Biochemist: A phenylalanine on a target loop marks one part of this site, and a helix bearing polar and acidic side chains forms another. The target is a ribosome hibernation promoting factor from Acidobacteriota, and the binder is an antibody Fv.

The target sequence: MKVIYTGRHVEVSDALRASAQEGLDKMQAYLDDIIDVHVIFSVEKFRHMAEITLKTRTADFVASAESPDMYQSLAQALDKLETQAHKHAGKRQTGLSVKVHEALATEREA

The starting design: VH: QVQLQESGPGLVKPSQTLSLTCSFSGFSLSEAMIGIGWIRQPSGKGLEWLAYIDGEDYKEYNPSLKSRLTISKDTSKNQVSLKITSVTAADTAVYFCARRHSVFFDYWGQGTLVTVSS VL: DIQMTQSTSSLSASVGDRVTITCRASQRIYSLLAWYQQKPGKAVKLLIYYASILQSGVPSRFSGSGSGTDYTLTISSLQQEDFATYFCQQGYSNSTTFGQGTKLEIK

Structure prediction before any mutation:
Amino acid sequence: MKVIYTGRHVEVSDALRASAQEGLDKMQAYLDDIIDVHVIFSVEKFRHMAEITLKTRTADFVASAESPDMYQSLAQALDKLETQAHKHAGKRQTGLSVKVHEALATEREA
Amino acid sequence: QVQLQESGPGLVKPSQTLSLTCSFSGFSLSEAMIGIGWIRQPSGKGLEWLAYIDGEDYKEYNPSLKSRLTISKDTSKNQVSLKITSVTAADTAVYFCARRHSVFFDYWGQGTLVTVSS
Amino acid sequence: DIQMTQSTSSLSASVGDRVTITCRASQRIYSLLAWYQQKPGKAVKLLIYYASILQSGVPSRFSGSGSGTDYTLTISSLQQEDFATYFCQQGYSNSTTFGQGTKLEIK
Repeated sequence: MKVIYTGRHVEVSDALRASAQEGLDKMQAYLDDIIDVHVIFSVEKFRHMAEITLKTRTADFVASAESPDMYQSLAQALDKLETQAHKHAGKRQTGLSVKVHEALATEREA
Repeated sequence: QVQLQESGPGLVKPSQTLSLTCSFSGFSLSEAMIGIGWIRQPSGKGLEWLAYIDGEDYKEYNPSLKSRLTISKDTSKNQVSLKITSVTAADTAVYFCARRHSVFFDYWGQGTLVTVSS
Repeated sequence: DIQMTQSTSSLSASVGDRVTITCRASQRIYSLLAWYQQKPGKAVKLLIYYASILQSGVPSRFSGSGSGTDYTLTISSLQQEDFATYFCQQGYSNSTTFGQGTKLEIK
């Protein structure tokens, strides 16, 4: 996967990149089709924001969080993404079964 | 060198407002990722976080107590104040102020005992 | 609210012992965890932050580890001055919480 880090009014430290990369690597256990990831870190006064855009072949995920600590914001954003990834993985498997069921129902009506 | 000191009334009657002041030195609230938190400890019990304020007046409150808490600062005096309204015996505790760097409390005051009694 | 649980409220140990104190969070906290030492009549002291980083001036016999929901503080060789109460704290949520404490007593 290709990961781009952007800092807005903040330098993206090696420690911050490593923390984000660790969380993204764990996401690959749920989403083996990750194409692009964009991680944006922003500081406005004492407000630290982390935003993650994660693109796969089947869906896009966006999460963000804001707090007085960038590592807190990053952790909260990663947790939100993981929740979205879990829902998507379950929806993909369920969606295939529903698609087959709907096709059968349509044939009976015709 | 970082120092924090709490001051308070010692004794407060039920239903009154408890007012506490944290005086600090050796740092400024203008420093990045720096703020002041209040934590209390009833006798023989654990620590309960109450409130937090930073140099940009961003504030956080313990949600179970939020309706009774007001945190404020006076940057010119290097002071942070906490008010707790409608106190009861359950508010009897040692009250600490502490510097928060990031999300952890790296320097603490010695604490001040507040007793709520009729 | 994230509940921090220290399952042991009191431990007895001798000088020189290896001591482990545990802390469990009610959800994942991404290593946003600190350990504190409290002695009667003294200011609370930060020992460990980000689960495993030793605060400046803290002796190297203290260490922290863990991930997810389960975290530990270890004292490799207990000293006389280490008899105190130890608290964990989560910094993941905007509503920070502490464990109820583990009192380390001399045997």

Structural biologist: Every structure and outcome here is a computed prediction, untested by experiment. HC and LC mark the binder's heavy and light chains, each numbered sequentially, and residues without either label are the target's.

Biochemist: The first mutant has asparagine in place of LC Leu32, which rests against Tyr71 from CDR-L1. Is predicted binding up, down or flat?

Structural biologist: Down, so the start remains the current lead. The mutant has no reliable placement on the target. A polar amide probably suits the aromatic ring less well than leucine does.

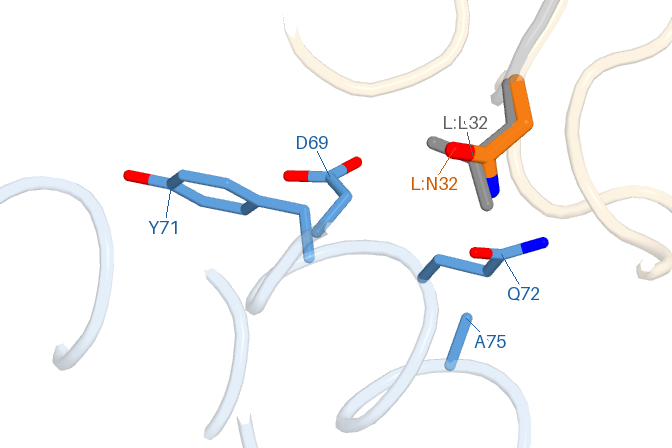
Asparagine in place of LC Leu32, overlaid on the earlier pose near Asp69, Tyr71, Gln72 and Ala75, with the old side chain gray, the new orange and the target's residues blue. These views use one predicted model apiece and draw its polar contacts as dashes; some don't hold up in repeat predictions, and the text doesn't count them.

Biochemist: Next come histidine in place of LC Tyr30, alanine in place of LC Gly91 and aspartate in place of LC Asn94. The tyrosine lies against Ala75 and Asp79, hydrogen bonding to the latter. In CDR-L3, the glycine backbone and the asparagine hydrogen bond to Gln72. Would you agree or disagree with a claim of better binding?

Structural biologist: Agree, it is predicted to bind far better and becomes the current lead. Histidine keeps the tyrosine's contacts. The alanine only grazes Gln72, the aspartate grazes Gln72 and Gln76, and HC Val103 loses its contact with Gln72. These contacts don't explain the gain, and no single edit can take the credit.

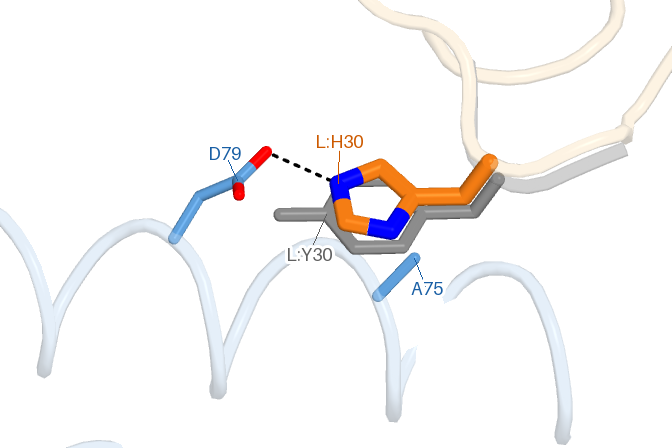
Histidine in place of LC Tyr30 beside Ala75 and Asp79, with the old binder overlaid on the new pose.

Biochemist: What is your verdict on asparagine in place of HC Asp54, tryptophan in place of HC Glu56 and tyrosine in place of HC Val103? Both CDR-H2 acids contact Phe46, and the CDR-H3 valine meets Asp69.

Structural biologist: Unfavourable; predicted binding falls sharply, and no dependable pose emerges. The added rings may crowd the interface, but the edits can't be separated.

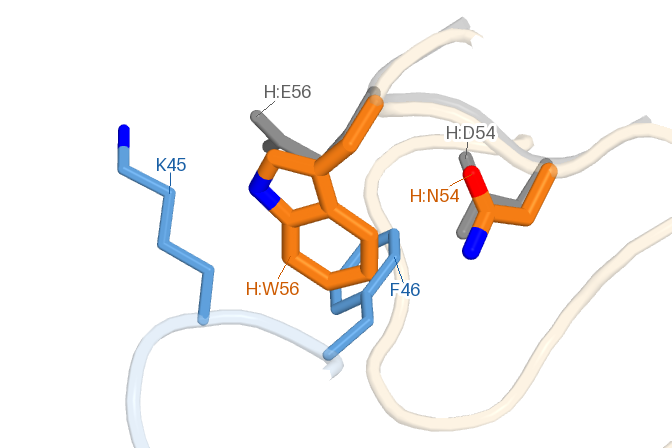
Tryptophan in place of HC Glu56 and asparagine in place of HC Asp54, overlaid on the earlier pose near Lys45 and Phe46.

Biochemist: Give me the expected outcome for leucine in place of LC Ser31, a CDR-L1 residue with no consistent target contact.

Structural biologist: Likely much impaired relative to the current lead. Leucine finds no lasting contact either, while the LC Ala91 backbone gains a hydrogen bond to Gln72. The contacts leave this loss unexplained.

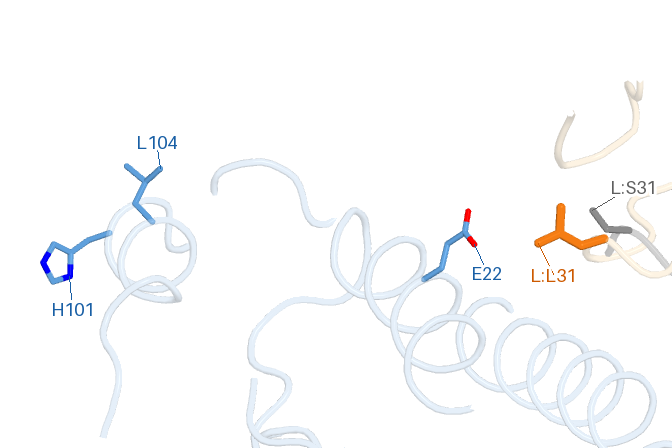
Leucine in place of LC Ser31, with the target's Glu22, His101 and Leu104.

Biochemist: Take glutamate in place of HC Asp54, aspartate in place of HC Tyr58 and asparagine in place of LC Asp94. In the current lead, the first sits against Phe46, the second brushes Arg47, and the third grazes Gln72 and Gln76. Weaker or stronger?

Structural biologist: Weaker, by prediction. Glutamate stays against Phe46 and asparagine regains the hydrogen bond to Gln72, but HC Asp58 makes no consistent contact, despite a charge that complements arginine. Losing the ring may matter, though this mutant doesn't isolate it.

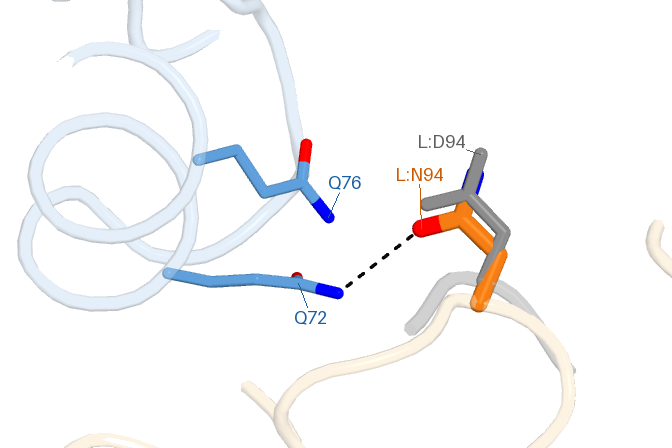
Asparagine in place of LC Asp94, near Gln72 and Gln76.

Biochemist: Now tryptophan in place of HC Tyr58, the CDR-H2 residue that brushes Arg47. Up, down or flat?

Structural biologist: Predicted binding is up, and this becomes the current lead. Tryptophan settles against Arg47 on a target strand. Its broader ring plausibly offers more surface to arginine's long, flat-ended side chain.

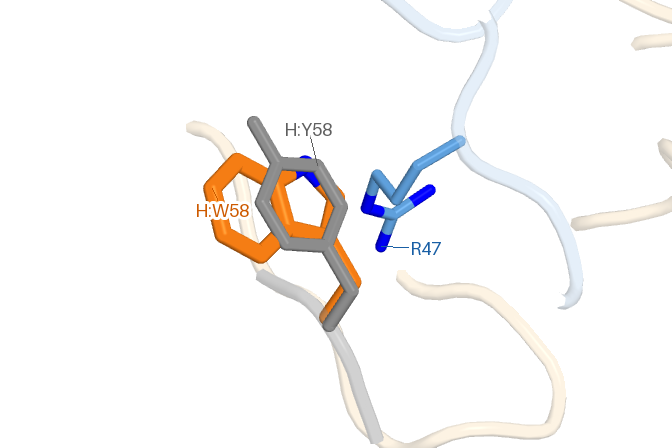
Tryptophan in place of HC Tyr58, beside Arg47.

Biochemist: HC Ser102 in CDR-H3 touches Asp69 and hydrogen bonds to it. Suppose I claim that isoleucine in its place binds better. Agree or disagree?

Structural biologist: Disagree; it is predicted to bind far worse, with no trustworthy pose. Isoleucine lacks the hydroxyl and probably pushes nonpolar bulk against a carboxylate.

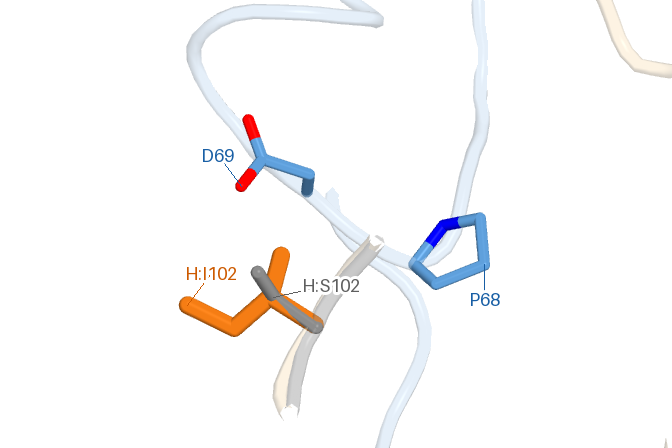
Isoleucine in place of HC Ser102, overlaid on the earlier pose near Pro68 and Asp69.

Biochemist: And your verdict on aspartate in place of HC Ser102, that same partner of Asp69?

Structural biologist: Unfavourable; computed binding drops steeply, and the placement is again uncertain. Aspartate normally can't donate that hydrogen bond and would likely repel Asp69, so polarity alone seems insufficient.

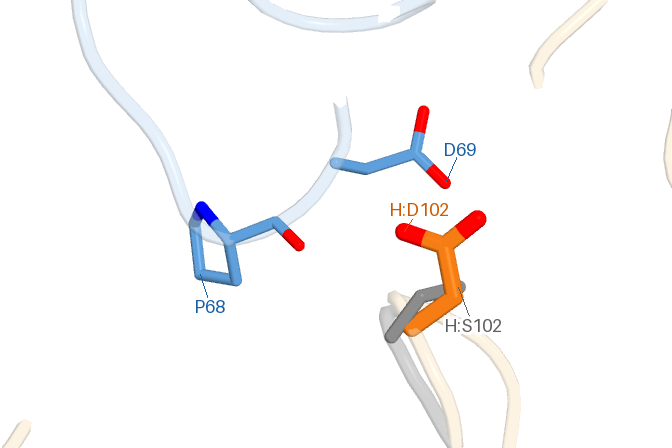
Aspartate in place of HC Ser102, overlaid on the earlier pose near Pro68 and Asp69.

Biochemist: What is expected of tyrosine in place of HC Glu31, which lightly touches Phe46 from CDR-H1?

Structural biologist: Likely much impaired. Tyrosine makes no lasting contact, although neighbouring HC Ala32 now meets Phe46. The loop may shift, but the contacts don't account for so large a loss.

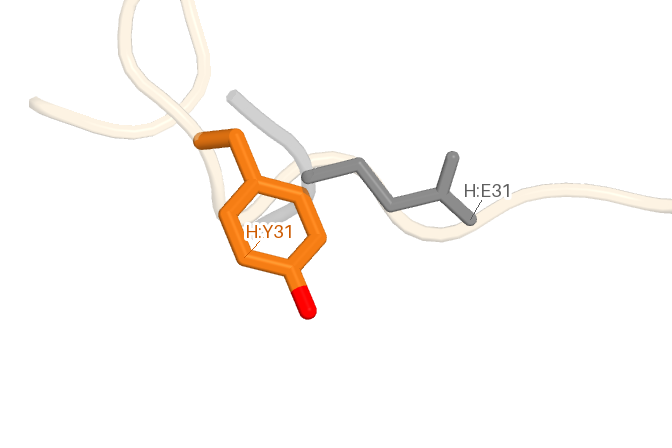
Tyrosine in place of HC Glu31, with no target residue near enough to draw.

Biochemist: Consider tyrosine in place of HC Met33, glycine in place of HC Val103 and tyrosine in place of LC Arg28. The methionine contacts His48, the valine contacts Asp69, and the arginine forms salt bridges with Asp79 and Glu82. Weaker or stronger?

Structural biologist: Far weaker in the prediction, with no reliable pose. Tyrosine can't replace arginine's charge beside the acidic helix, which is one plausible cause, but either HC edit could contribute.

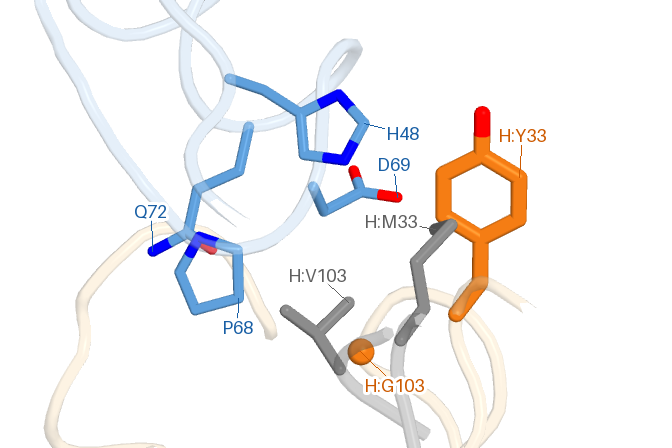
Tyrosine in place of HC Met33 and glycine in place of HC Val103, with His48, Pro68, Asp69 and Gln72.

Biochemist: Next are tryptophan in place of HC Asp54, arginine in place of LC His30 and tryptophan in place of LC Tyr50. The aspartate meets Phe46, and the histidine touches Ala75 and hydrogen bonds to Asp79. The CDR-L2 tyrosine lies against Asp69 and Tyr71, hydrogen bonding to the former. Up, down or flat?

Structural biologist: Predicted binding is far down, and the complex can't be placed with confidence. Every replacement is larger, so crowding is a reasonable guess, as is loss of the tyrosine hydroxyl.

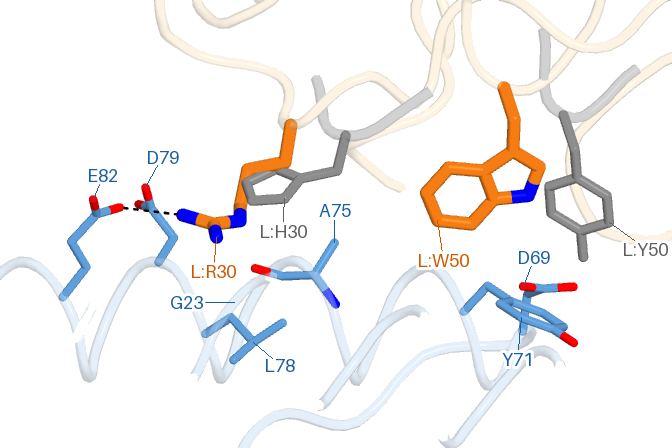
Arginine in place of LC His30 and tryptophan in place of LC Tyr50, with target residues including Asp69, Tyr71, Ala75 and Asp79.

Biochemist: HC Leu29 in CDR-H1 just reaches Phe46. Agree or disagree that phenylalanine in its place binds better?

Structural biologist: Disagree; predicted binding is about equal, so the current lead stays. The new ring has no consistent target contact, suggesting that leucine's light touch contributes little.

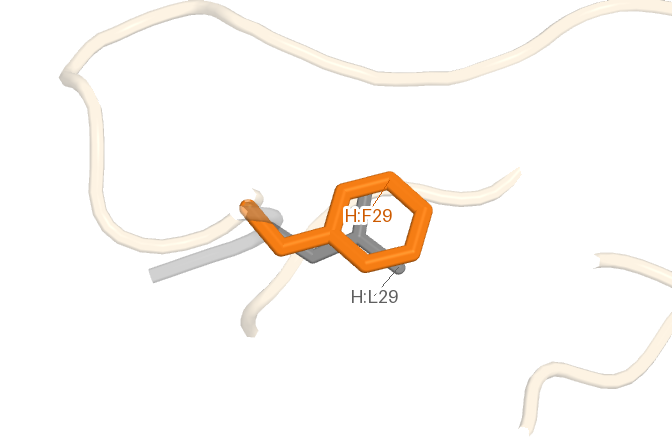
Phenylalanine in place of HC Leu29, with no target residue near enough to draw.

Biochemist: What verdict goes to serine in place of HC Arg100, which grazes Pro68 from CDR-H3?

Structural biologist: Unfavourable; modelled binding goes down. Serine makes no lasting contact, yet HC Tyr52 and HC Val103 now meet Pro68, and LC Asp94 hydrogen bonds to Gln72. Those gains don't explain a loss; perhaps arginine helps shape its loop.

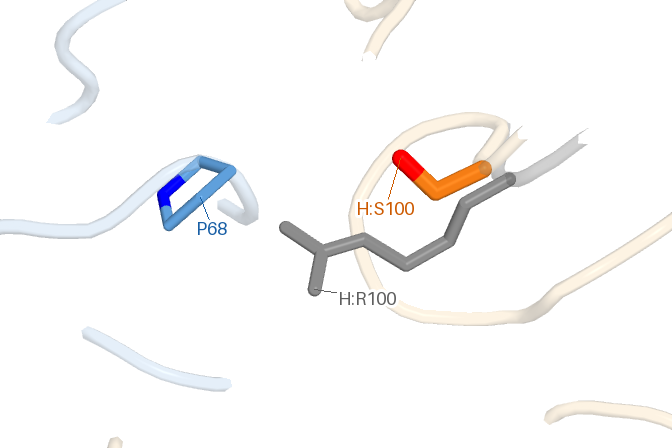
Serine in place of HC Arg100, near Pro68.

Biochemist: What do you expect from glycine in place of HC Met33, the CDR-H1 residue resting on His48?

Structural biologist: Likely improved, and it becomes the current lead. Glycine has no consistent target contact, so no new interaction explains this. Removing the side chain may relieve crowding or let the loop relax.

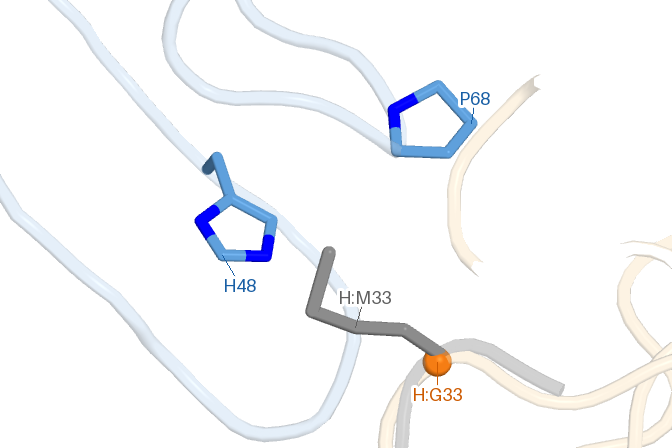
Glycine in place of HC Met33, near His48 and Pro68.

Biochemist: Take histidine in place of HC Ser102, lysine in place of LC Tyr50 and glutamine in place of LC Tyr92. The first two originals hydrogen bond to Asp69, and LC Tyr50 also touches Tyr71. LC Tyr92 lies against Ala75 and Gln76, hydrogen bonding to Asp79 and, through backbone, to Gln72 and Gln76. Weaker or stronger?

Structural biologist: Far weaker, as computed. Histidine touches Asp69 without a hydrogen bond, and lysine keeps only Tyr71. Glutamine retains the Ala75 contact and the bonds to Gln76 and Asp79. Elsewhere, LC His30 packs against Leu78 instead of Asp79, while HC Val103 and the LC Ala91 backbone engage Gln72. Losing the hydrogen bonds to Asp69 would fit the other HC Ser102 mutants, but the cause isn't isolated.

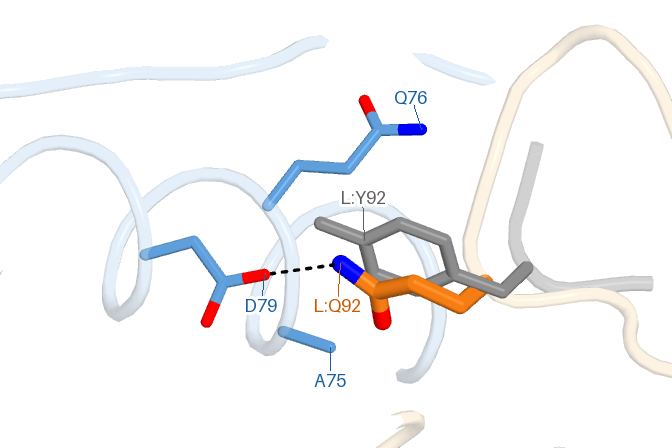
Glutamine in place of LC Tyr92, beside Ala75, Gln76 and Asp79.

Biochemist: Which design is best overall?

Structural biologist: The one carrying LC His30, LC Ala91, LC Asp94, HC Trp58 and HC Gly33. It is predicted to bind far better than the start, with a confidently modelled interface.

Its sequence: VH: QVQLQESGPGLVKPSQTLSLTCSFSGFSLSEAGIGIGWIRQPSGKGLEWLAYIDGEDWKEYNPSLKSRLTISKDTSKNQVSLKITSVTAADTAVYFCARRHSVFFDYWGQGTLVTVSS VL: DIQMTQSTSSLSASVGDRVTITCRASQRIHSLLAWYQQKPGKAVKLLIYYASILQSGVPSRFSGSGSGTDYTLTISSLQQEDFATYFCQQAYSDSTTFGQGTKLEIK

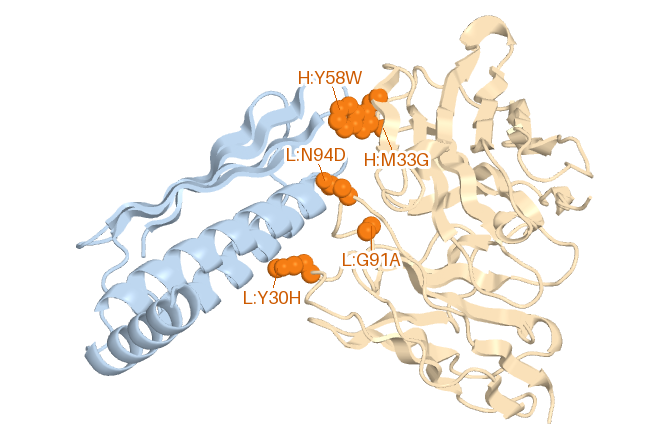
The whole final complex, with the target pale blue, the binder pale orange and side chains that differ from the start as orange spheres.

Biochemist: So what does this target want from a binder?

Structural biologist: Along the helix, the predictions favour a positive charge at LC Arg28 for Asp79 and Glu82, and hydrogen-bonding rings at LC His30 and LC Tyr92 for Ala75 and Asp79. Nonpolar LC Leu32 covers Tyr71, while LC Tyr92 and LC Ser93 make backbone hydrogen bonds to Gln72. Asp69 takes hydroxyls from small HC Ser102 and aromatic LC Tyr50, with HC Val103 alongside. In CDR-H2, HC Asp54 and HC Glu56 meet Phe46, the glutamate pairs with Lys45, and a broad ring at HC position 58 suits Arg47. Several of these preferences rest only on modelled contacts or combined edits.

The predictions also favour glycine at HC position 33 and keeping LC Ser31, HC Glu31 and HC Arg100, though these touch the target little or not at all. They argue against a small polar residue at LC position 32, and strongly against nonpolar bulk or negative charge at HC position 102, facing Asp69.